User: Which surface of the target, a nitrate reductase sequence from Pseudomonadota, does this antibody Fv cover?

Target: MLKTTSRNAGKIEAVRQIKDWTRERFGLDDEVPVMVAEVACGLPGCPPIETIVTFWTAPETRHAFKAFKPATDVTVDDLPPSWMKNAIISDRDDLSCC

Starting Fv: VH: EVQLVESGGGLVQPGGSLRLSCSASGFTVNDSNMHWVRQVPGKGLVWISFTGPGGSNTAYADSVRGRFIISRDNAKNTLYLEMNNLRGEDTAVYYCARSGLGTEDWGQGTLVTVSS VL: DIQLTQSPDSLAVSLGERATINCKSSQSVYFDKMGQNMLNWYQQRPGQPPRLLIHWAKRRASGVPDRFSGSGFGTDFTLTITSLQAEDVAIYYCQQRLSSPYTFGQGTKLEIK

The predicted pose of the binder on its target:
């Protein structure tokens, strides 16, 4: 119980931090949702958990990037630099890991 | 300072072609969401076409799909609208516009008249 | 396609008074991925291109006086102009930006009574 609650609090805080970093890096309004999800990968040679970050700047413009680590291990240096904002536009579901 | 200047309008016969230009300064066209919007004199605004950064998510109104082509020249920082098989209902002032977060920049428009 | 219907088609309002313009969409323009209603308001003065007044239904664009305000959610939206001034004589349009074609309302002409 306490370990599960403490682990969830740590993940919740890490996710919040990634959202804050993403908004600052890419100049997003505070009210724009940033979605952060962990994705399991079972492929050999891949990290078992990857973090995917997704946000929209318009209904037709979806941005996404990955960090190849759990959300709790993500640092601000794992984010793409601000000049890559248009390079991370994706209008397809990315089902692959790694 | 952001500026958009449309050119290339004029008188053309039905079935003819024109290419409109939108010269931009103060921003990079290829990094921007760009639109064409037209307005028949005395009438309302009608959206025509959109192209996103790098040419992403290009779209057209049904009334122009297959006849109009939106494109850009990155070296000249210029947006184009190639208009083919023109019809009388295409007579309008054509505006280019840049959409940003909470901002939009519009040109002054260029008149296209399609008449025999 | 999402249809936008404005009301009234025209109105005349005395200087210093309040003007209210409505826009109704045929389907919701709320985009949950951004948490915003994708509805813009524009002003077009005679002989000029349109000017963005309001985006996301209620956020004023840069340089727009605070006498302009937007409200609404989903399908029903309102532009309110308080303390009407002579330079506010224009045609006002709503536009949805949720899905292409990015349709406009038919326009509302505002005149001084």
């Amino acid at each position: 119980m306490l370990k599960t609650t403490s682990r969830n609090a740590g993940k919740i805080e890490a996710v919040r931090q990634i959202k804050d970093w993403t908004r600052e890096r890419f100049g997003l309004d505070d009210e724009v949702p940033v979605m952060v999800a962990e994705v399991a990968c079972g492929l050999p040679g891949c990290p078992p958990i990857e973090t995917i970050v997704t946000f929209w700047t318009a209904p037709e413009t979806r941005h996404a990037f990955k960090a190849f680590k759990p959300a709790t291990d993500v640092t601000v240096d794992d984010l793409p630099p601000s000049w890559m904002k248009n390079a991370i536009i994706s209008d397809r579901d990315d089902l692959s890991c790694c | 300072e952001v500026q958009l200047v449309e050119s290339g309008g004029g008188l053309v016969q039905p079935g003819g072609s024109l290419r409109l230009s939108c010269s931009a300064s103060g921003f990079t066209v290829n990094d921007s969401n760009m639109h064409w919007v037209r307005q028949v004199p005395g009438k309302g605004l009608v959206w025509i076409s959109f192209t996103g950064p790098g040419g992403s998510n290009t779209a057209y109104a049904d009334s122009v799909r297959g006849r109009f082509i939106i494109s850009r020249d990155n070296a000249k920082n210029t947006l184009y609208l190639e208009m083919n098989n023109l019809r009388g209902e295409d007579t309008a002032v054509y505006y280019c516009a840049r959409s940003g977060l909470g901002t939009e920049d519009w040109g002054q428009g260029t008149l296209v008249t399609v008449s025999s | 396609d999402i249809q936008l219907t404005q009301s009234p088609d025209s109105l005349a309002v005395s200087l210093g008074e309040r003007a209210t313009i409505n826009c109704k969409s045929s389907q919701s323009v709320y985009f949950d991925k951004m948490g915003q209603n994708m509805l813009n308001w524009y002003q077009q003065r005679p002989g000029q291109p349109p000017r963005l007044l309001i985006h996301w239904a209620k956020r004023r664009a840069s340089g727009v006086p605070d006498r302009f305000s937007g409200s609404g959610f989903g399908t029903d939206f309102t532009l309110t102009i308080t303390s009407l001034q002579a330079e506010d004589v224009a045609i006002y349009y709503c536009q949805q930006r949720l899905s292409s074609p990015y349709t406009f309302g038919q326009g509302t002409k505002l005149e001084i009574k």

Reply: It covers a patch made mostly of loops, with acidic D29 and E31 beside V32, a stretch from W56 to E60, and N86 and I89. Target residues have no prefix, while H: and L: mark the binder's heavy and light chains, each numbered sequentially. All structures and outcomes here are computed predictions, judged at the interface, rather than measurements.

User: Is H:N33->S/H:P53->Y/L:K33->F beneficial, detrimental or neutral?

Reply: Detrimental, as predicted against the starting design, which remains the incumbent, the best so far. There, H:P53 rests on N86 and I89, L:K33 lies against W56, and H:N33 grazes T61. The candidate has no reliable pose, so its new contacts are unknown.

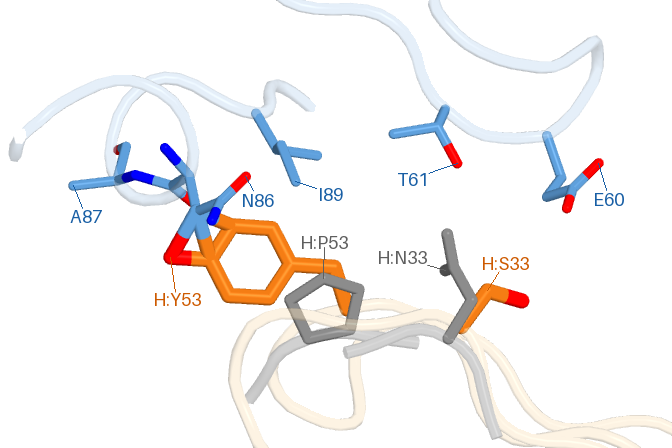
H:P53->Y and H:N33->S near E60, T61, N86 and I89, with old side chains gray, new ones orange and target residues blue. Only one of the repeated predictions is pictured each time, with dashes for its possible hydrogen bonds; only those that persist from model to model count as bonds in the text.

User: Does H:F50->L/H:P53->M/L:F31->W/L:Y102->F strengthen binding?

Reply: No, predicted binding gets much weaker. In the incumbent, H:F50 lies against E60 and L:Y102 hydrogen-bonds to it. Phenylalanine lacks the hydroxyl for that bond, but with four mutations and an uncertain pose, none can be singled out.

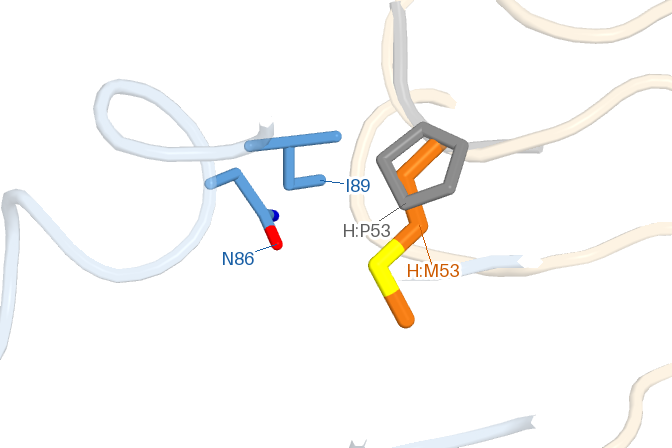
H:P53->M overlaid on the incumbent's pose, beside N86 and I89.

User: Any binding benefit from L:F31->H/L:M34->F/L:Q36->K/L:R97->Y?

Reply: None, it's a large predicted liability. Three mutations fall in CDR-L1, where L:F31 and L:M34 cover W56 through P59 and L:Q36 hydrogen-bonds to E31. Reshaping that loop may spoil its fit, though no trustworthy pose shows how.

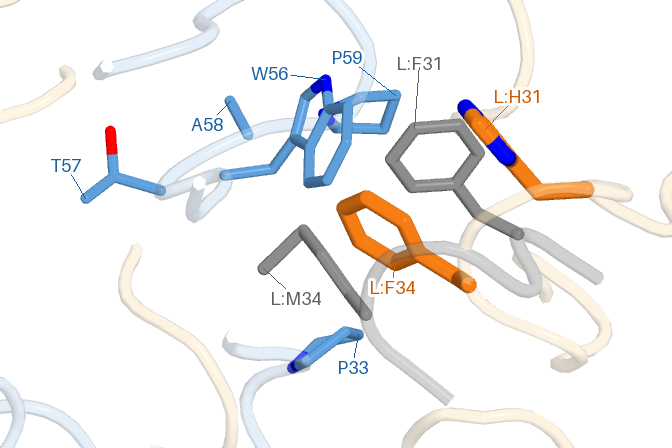
L:M34->F and L:F31->H with the target stretch from W56 to P59.

User: How would you label H:P53->Y/L:F31->M/L:R59->S?

Reply: Strongly detrimental in the prediction. Short, neutral serine cannot reproduce the salt bridges from L:R59 to D29 and E31, and two packing residues change too. Any of these could matter, as the binder's placement is unresolved.

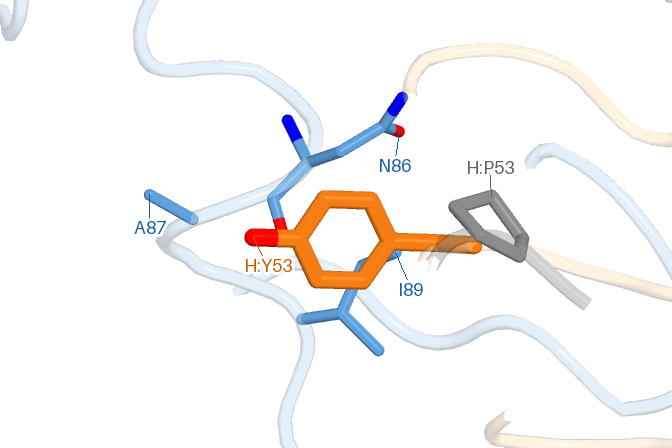
H:P53->Y beside N86, A87 and I89.

User: Does L:F31->S/L:G35->S/L:Y102->W tighten binding?

Reply: No, modelled binding is far weaker. Serine removes the L:F31 ring that covers W56 and P59, L:G35 gains a side chain near P33, and tryptophan replaces a hydrogen-bond partner of E60. Lost packing is plausible, but the new arrangement is uncertain.

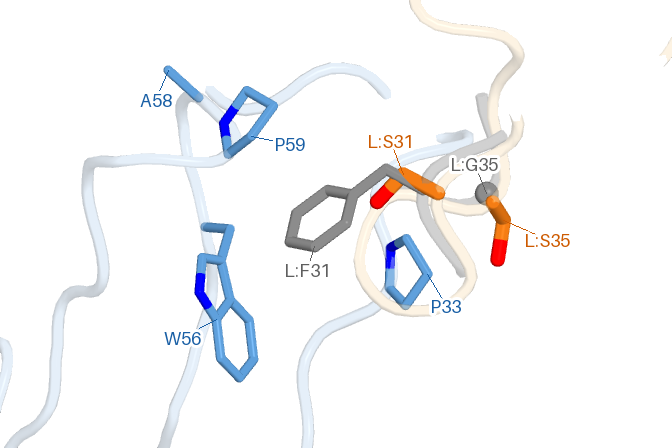
L:F31->S and L:G35->S overlaid on the incumbent's pose, near P33, W56 and P59.

User: Is anything gained from H:D31->E/L:K33->Q/L:Q36->T/L:Y102->A?

Reply: Nothing, the computed cost is large. Alanine cannot make the L:Y102 hydrogen bond to E60, and threonine may be too short to reach E31 as L:Q36 does. Without a dependable pose, this remains inference.

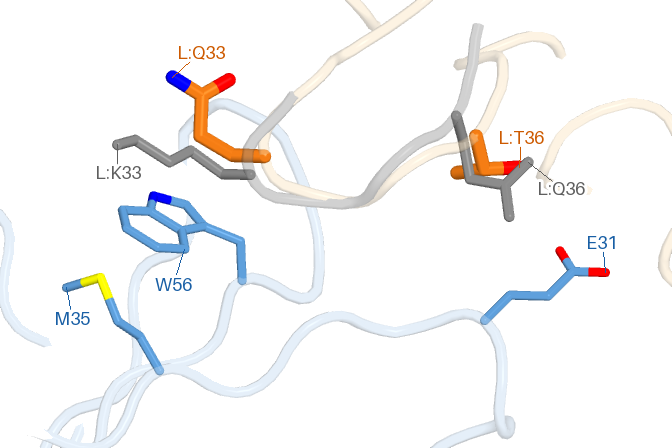
L:K33->Q and L:Q36->T with E31, M35 and W56.

User: Which label fits H:D31->S/L:K33->L/L:W56->Y?

Reply: Detrimental, by a wide predicted margin. The incumbent bonds to N86 through the H:D31 backbone, sets L:K33 against the target's W56, and lays its own L:W56 over D29 and V32. Tyrosine offers a smaller face, but the candidate cannot be placed well enough to explain the loss.

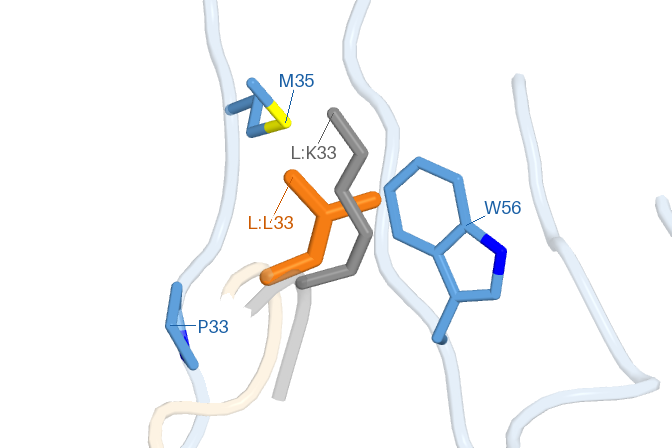
L:K33->L overlaid on the incumbent's pose, near P33, M35 and W56.

User: Does H:N33->Y/H:F50->H/H:N57->H/L:K33->I make binding stronger?

Reply: No, it is expected to be much weaker. H:F50 and H:N57 both press against E60, and H:N57 also bonds to its backbone. Two histidines and a bulky tyrosine may fit poorly around E60 and T61, although no clear pose emerges.

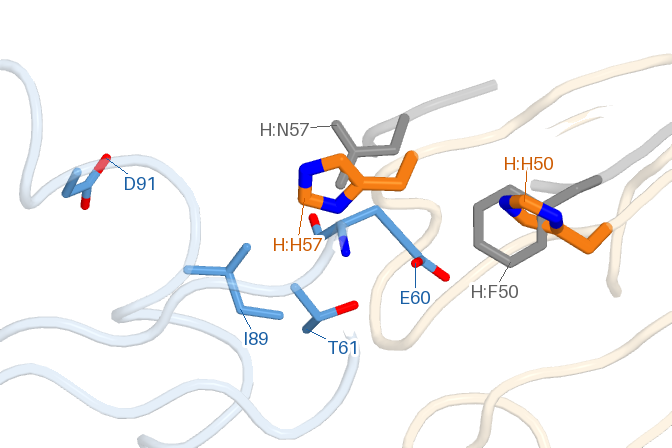
H:N57->H and H:F50->H with E60, T61, I89 and D91.

User: Any benefit from H:P53->T/H:L101->F/L:F31->W?

Reply: None, it's a major liability in the model. H:L101 only brushes G27 in the incumbent, whereas H:P53 and L:F31 provide packing on separate parts of the site. The candidate's geometry is too uncertain to reveal a cause.

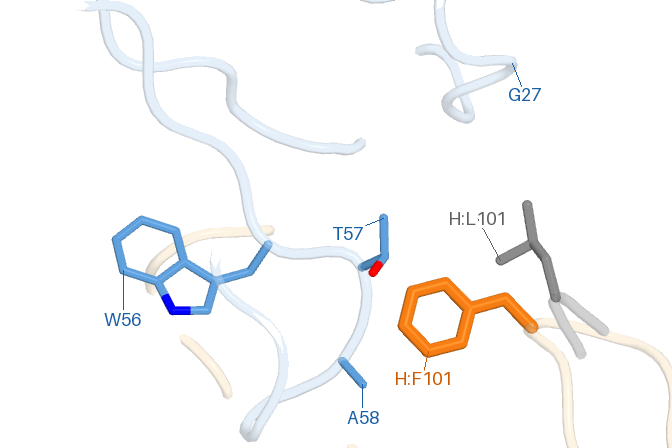
H:L101->F overlaid on the incumbent's pose, near G27, W56, T57 and A58.

User: Choose a label for H:N33->T/L:F31->W/L:R97->Y.

Reply: Severely detrimental, by prediction. H:N33 and L:R97 make only glancing contacts beforehand, so suspicion falls on enlarging the L:F31 ring against W56 and P59. That mutation is not isolated, however, and there is no credible pose to inspect.

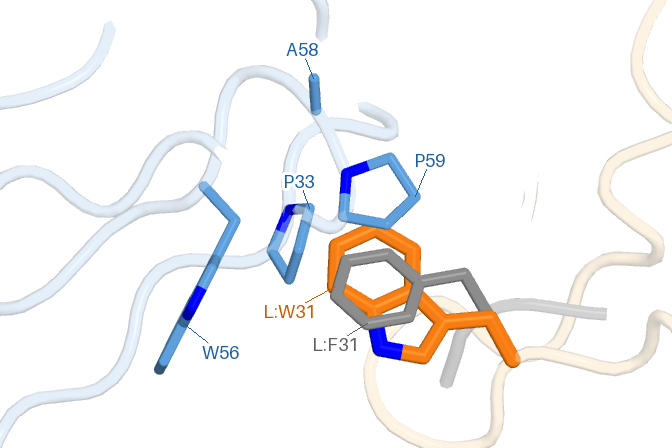
L:F31->W among P33, W56, A58 and P59.

User: Does H:D31->Y/L:Q36->K/L:W56->N strengthen binding?

Reply: No, predicted binding gets weaker. H:Y31 keeps the backbone hydrogen bond to N86, which needs no particular side chain. L:K36 forms salt bridges with D29 and E31, but L:R59 loses its bridge to E31, and L:N56 gives up tryptophan's packing against D29 and V32. The new charge pairs apparently fail to offset those losses.

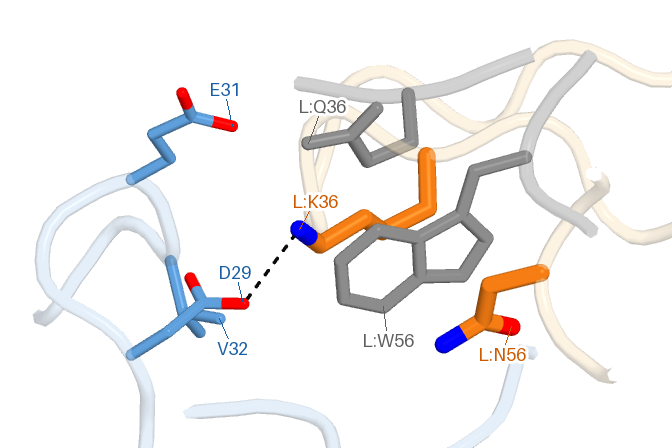
L:Q36->K and L:W56->N with D29, E31 and V32.

User: Any binding gain from H:D31->N/L:F31->L/L:G35->S?

Reply: None, it carries a heavy predicted penalty. Leucine is hydrophobic but lacks the flat ring that L:F31 presents to W56 and P59. Shape may therefore matter, though the accompanying mutations and an unsettled pose leave this open.

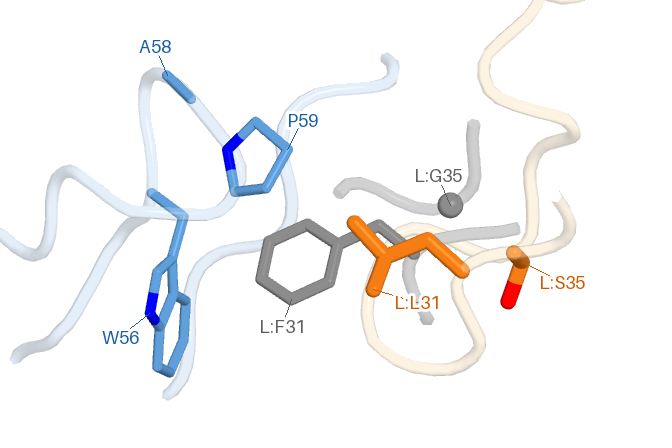
L:F31->L and L:G35->S near W56, A58 and P59.

User: Is H:S32->N/H:G52->L/H:N57->K/H:T103->F beneficial, detrimental or neutral?

Reply: Beneficial, with a large predicted gain, and all four mutations enter the new incumbent. H:L52 packs against E60, where glycine has no steady contact. H:K57 gives up asparagine's contacts with E60 and merely skims D91, while H:N32 and H:F103, like their predecessors, make no lasting contact. Elsewhere, H:N33 gains hydrogen bonds to E60 and T61, and L:R97 settles against P59. Leucine may fill a gap and help seat that stretch, but the credit belongs to the set.

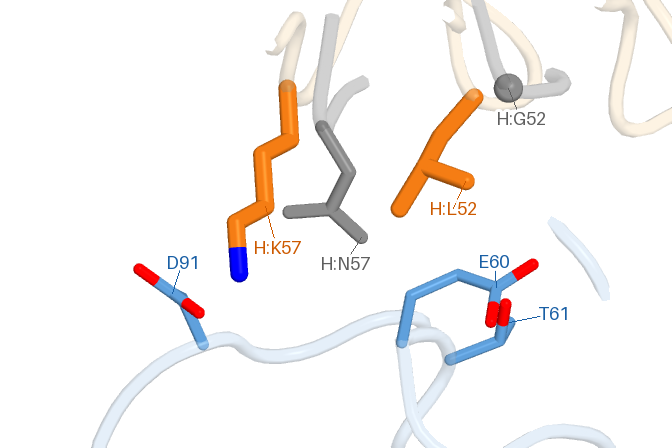
H:N57->K and H:G52->L with E60, T61 and D91.

User: Does H:F50->L/L:L98->F/L:Y102->F strengthen the new incumbent's binding?

Reply: No, predicted binding stays about the same, so the incumbent stands. H:L50 and L:F102 still lie against E60, although the tyrosine's hydrogen bond disappears, and L:F98 grazes P59 just as leucine does. In this background, packing around E60 may matter more than that particular bond.

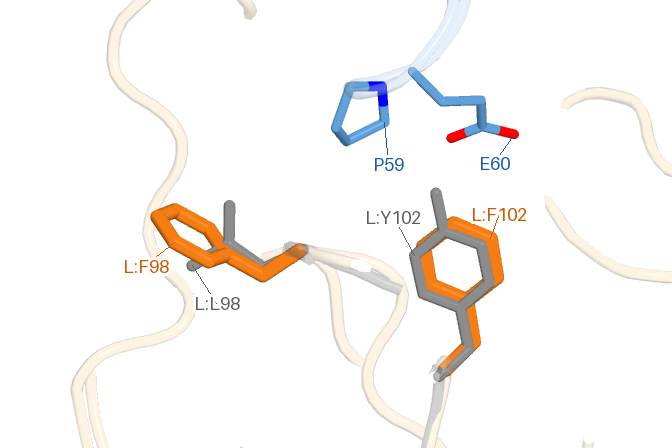
L:Y102->F and L:L98->F beside P59 and E60.

User: Any benefit from H:L52->G/H:K57->S/H:E104->D?

Reply: None, it's a predicted liability. Returning to glycine removes the H:L52 contact with E60, and neither H:S57 nor H:D104 engages the target. The H:N33 bond to T61 also goes, as does packing by H:P53 on N86 and L:R97 on P59. This supports a role for leucine without isolating it.

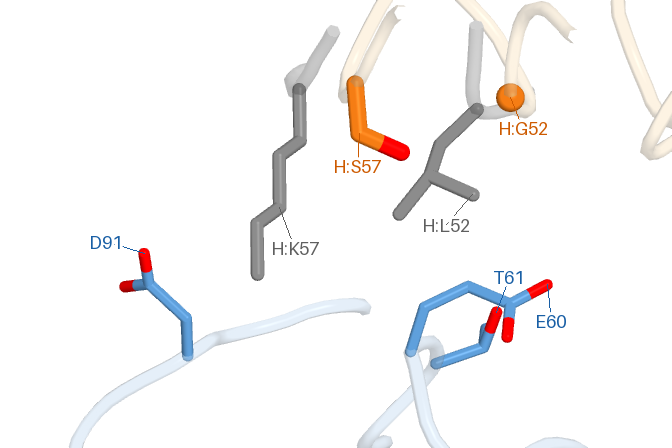
H:L52->G and H:K57->S near E60, T61 and D91.

User: What label goes with H:N33->P/H:S56->G/H:G102->D/L:M34->I?

Reply: Highly detrimental, as modelled. Proline cannot supply the H:N33 hydrogen bonds to E60 and T61. Branched L:I34 reaches only W56, whereas the longer methionine also covers T57 and A58. H:G56 and H:D102 make no steady contact. Although H:L101 now meets T57, H:L52 leaves E60, and L:R97 loses both P59 and its salt bridge to E60, suggesting a broadly loosened grip.

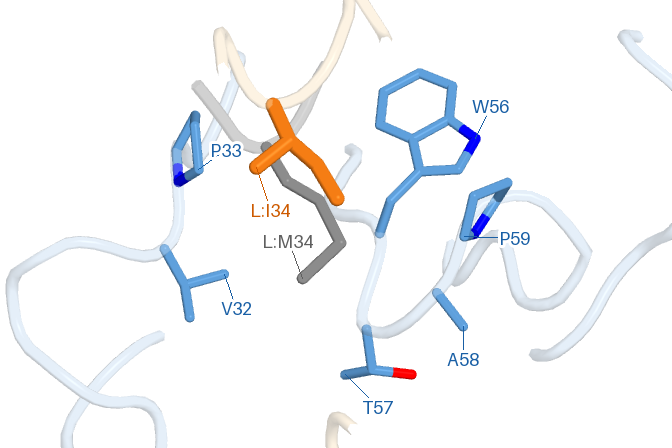
L:M34->I with V32, P33 and the stretch from W56 to P59.

User: Does H:L101->Y/L:Q36->K/L:R59->K strengthen binding?

Reply: Yes, it strengthens predicted binding, and this candidate becomes the incumbent. Where H:L101 only brushes T57, H:Y101 lies against D29 and V32 and hydrogen-bonds to the D29 backbone. L:K36 replaces a hydrogen bond to E31 with packing and a salt bridge, and L:K59 keeps the bridges to D29 and E31, though L:R97 stops packing against P59. Added positive charge and a hydrogen-bonding ring plausibly suit this acidic loop. L:Q36->K also appears in losing candidates, so it guarantees nothing alone.

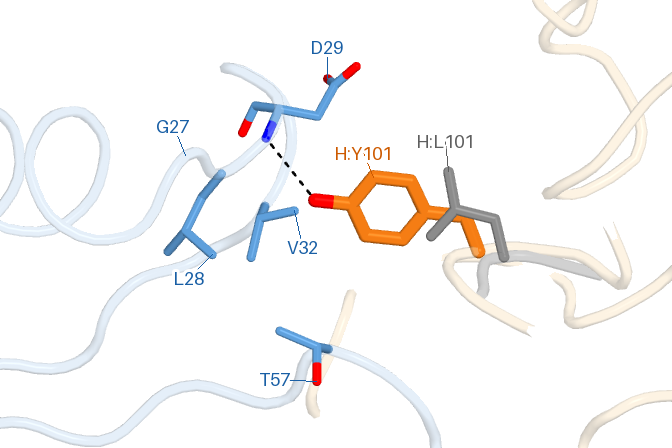
H:L101->Y near G27, L28, D29, V32 and T57.

User: Any binding benefit from H:F50->Y/H:P53->R/L:F31->W?

Reply: None, the predicted loss is large. H:R53 and L:W31 keep their predecessors' packing partners, but H:Y50 scarcely reaches E60. Hydrogen bonds vanish from H:D31 to N86, H:N33 to E60 and H:Y101 to D29, with H:Y101 instead bonding to the W56 backbone and contacting T57 and A58. The larger side chains may push the interface out of alignment.

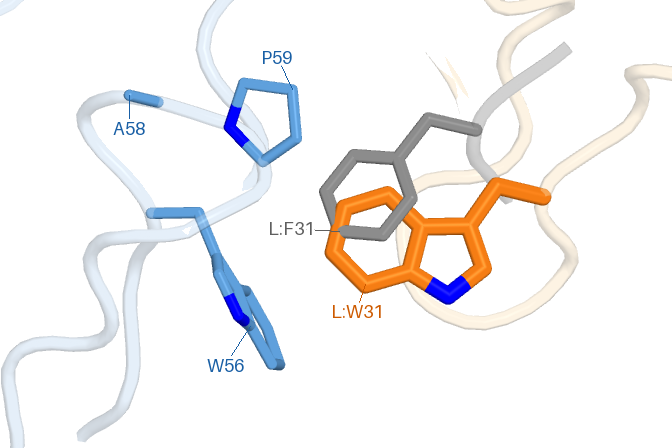
L:F31->W beside W56, A58 and P59.

User: Which design is best overall?

Reply: The incumbent carrying H:S32->N/H:G52->L/H:N57->K/H:T103->F and H:L101->Y/L:Q36->K/L:R59->K. It is predicted to be far better than the start, with a confidently modelled interface.

Final Fv: VH: EVQLVESGGGLVQPGGSLRLSCSASGFTVNDNNMHWVRQVPGKGLVWISFTLPGGSKTAYADSVRGRFIISRDNAKNTLYLEMNNLRGEDTAVYYCARSGYGFEDWGQGTLVTVSS VL: DIQLTQSPDSLAVSLGERATINCKSSQSVYFDKMGKNMLNWYQQRPGQPPRLLIHWAKKRASGVPDRFSGSGFGTDFTLTITSLQAEDVAIYYCQQRLSSPYTFGQGTKLEIK

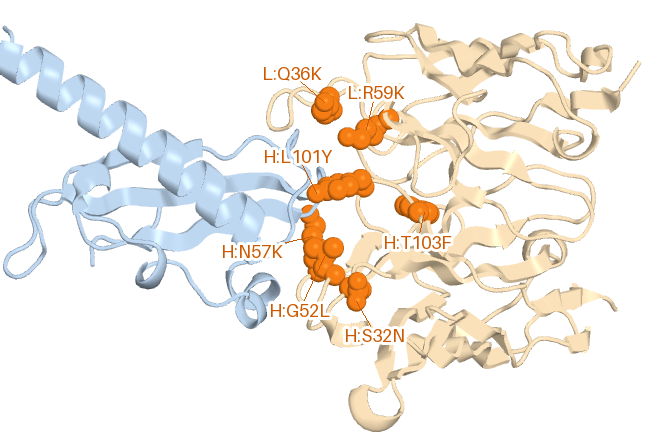
The whole final complex, with the target pale blue, the binder pale orange and side chains that differ from the start as orange spheres.

User: What does this target want from a binder?

Reply: The predictions favor surrounding E60 with hydrophobic packing from H:F50 and H:L52, hydrogen bonding from H:N33, which also reaches T61, and a positive charge from L:R97. L:Y102 joins them, though its hydroxyl appears dispensable in one combination. At the acidic loop, they favor positive side chains, L:K36 and L:K59, with the aromatic H:Y101 and L:W56 over D29 and V32.

They also favor keeping L:F31, L:K33, L:M34 and L:M38 as a largely nonpolar cover for W56 through P59, and compact H:P53 against N86 and I89. Every candidate replacing L:F31, L:K33, L:M34, L:W56, H:N33 or H:P53 fares worse, though always alongside other mutations. By these predictions, avoid swapping those residues, even for similar or larger ones, and avoid stripping away the packing around E60 or the positive charge facing D29 and E31.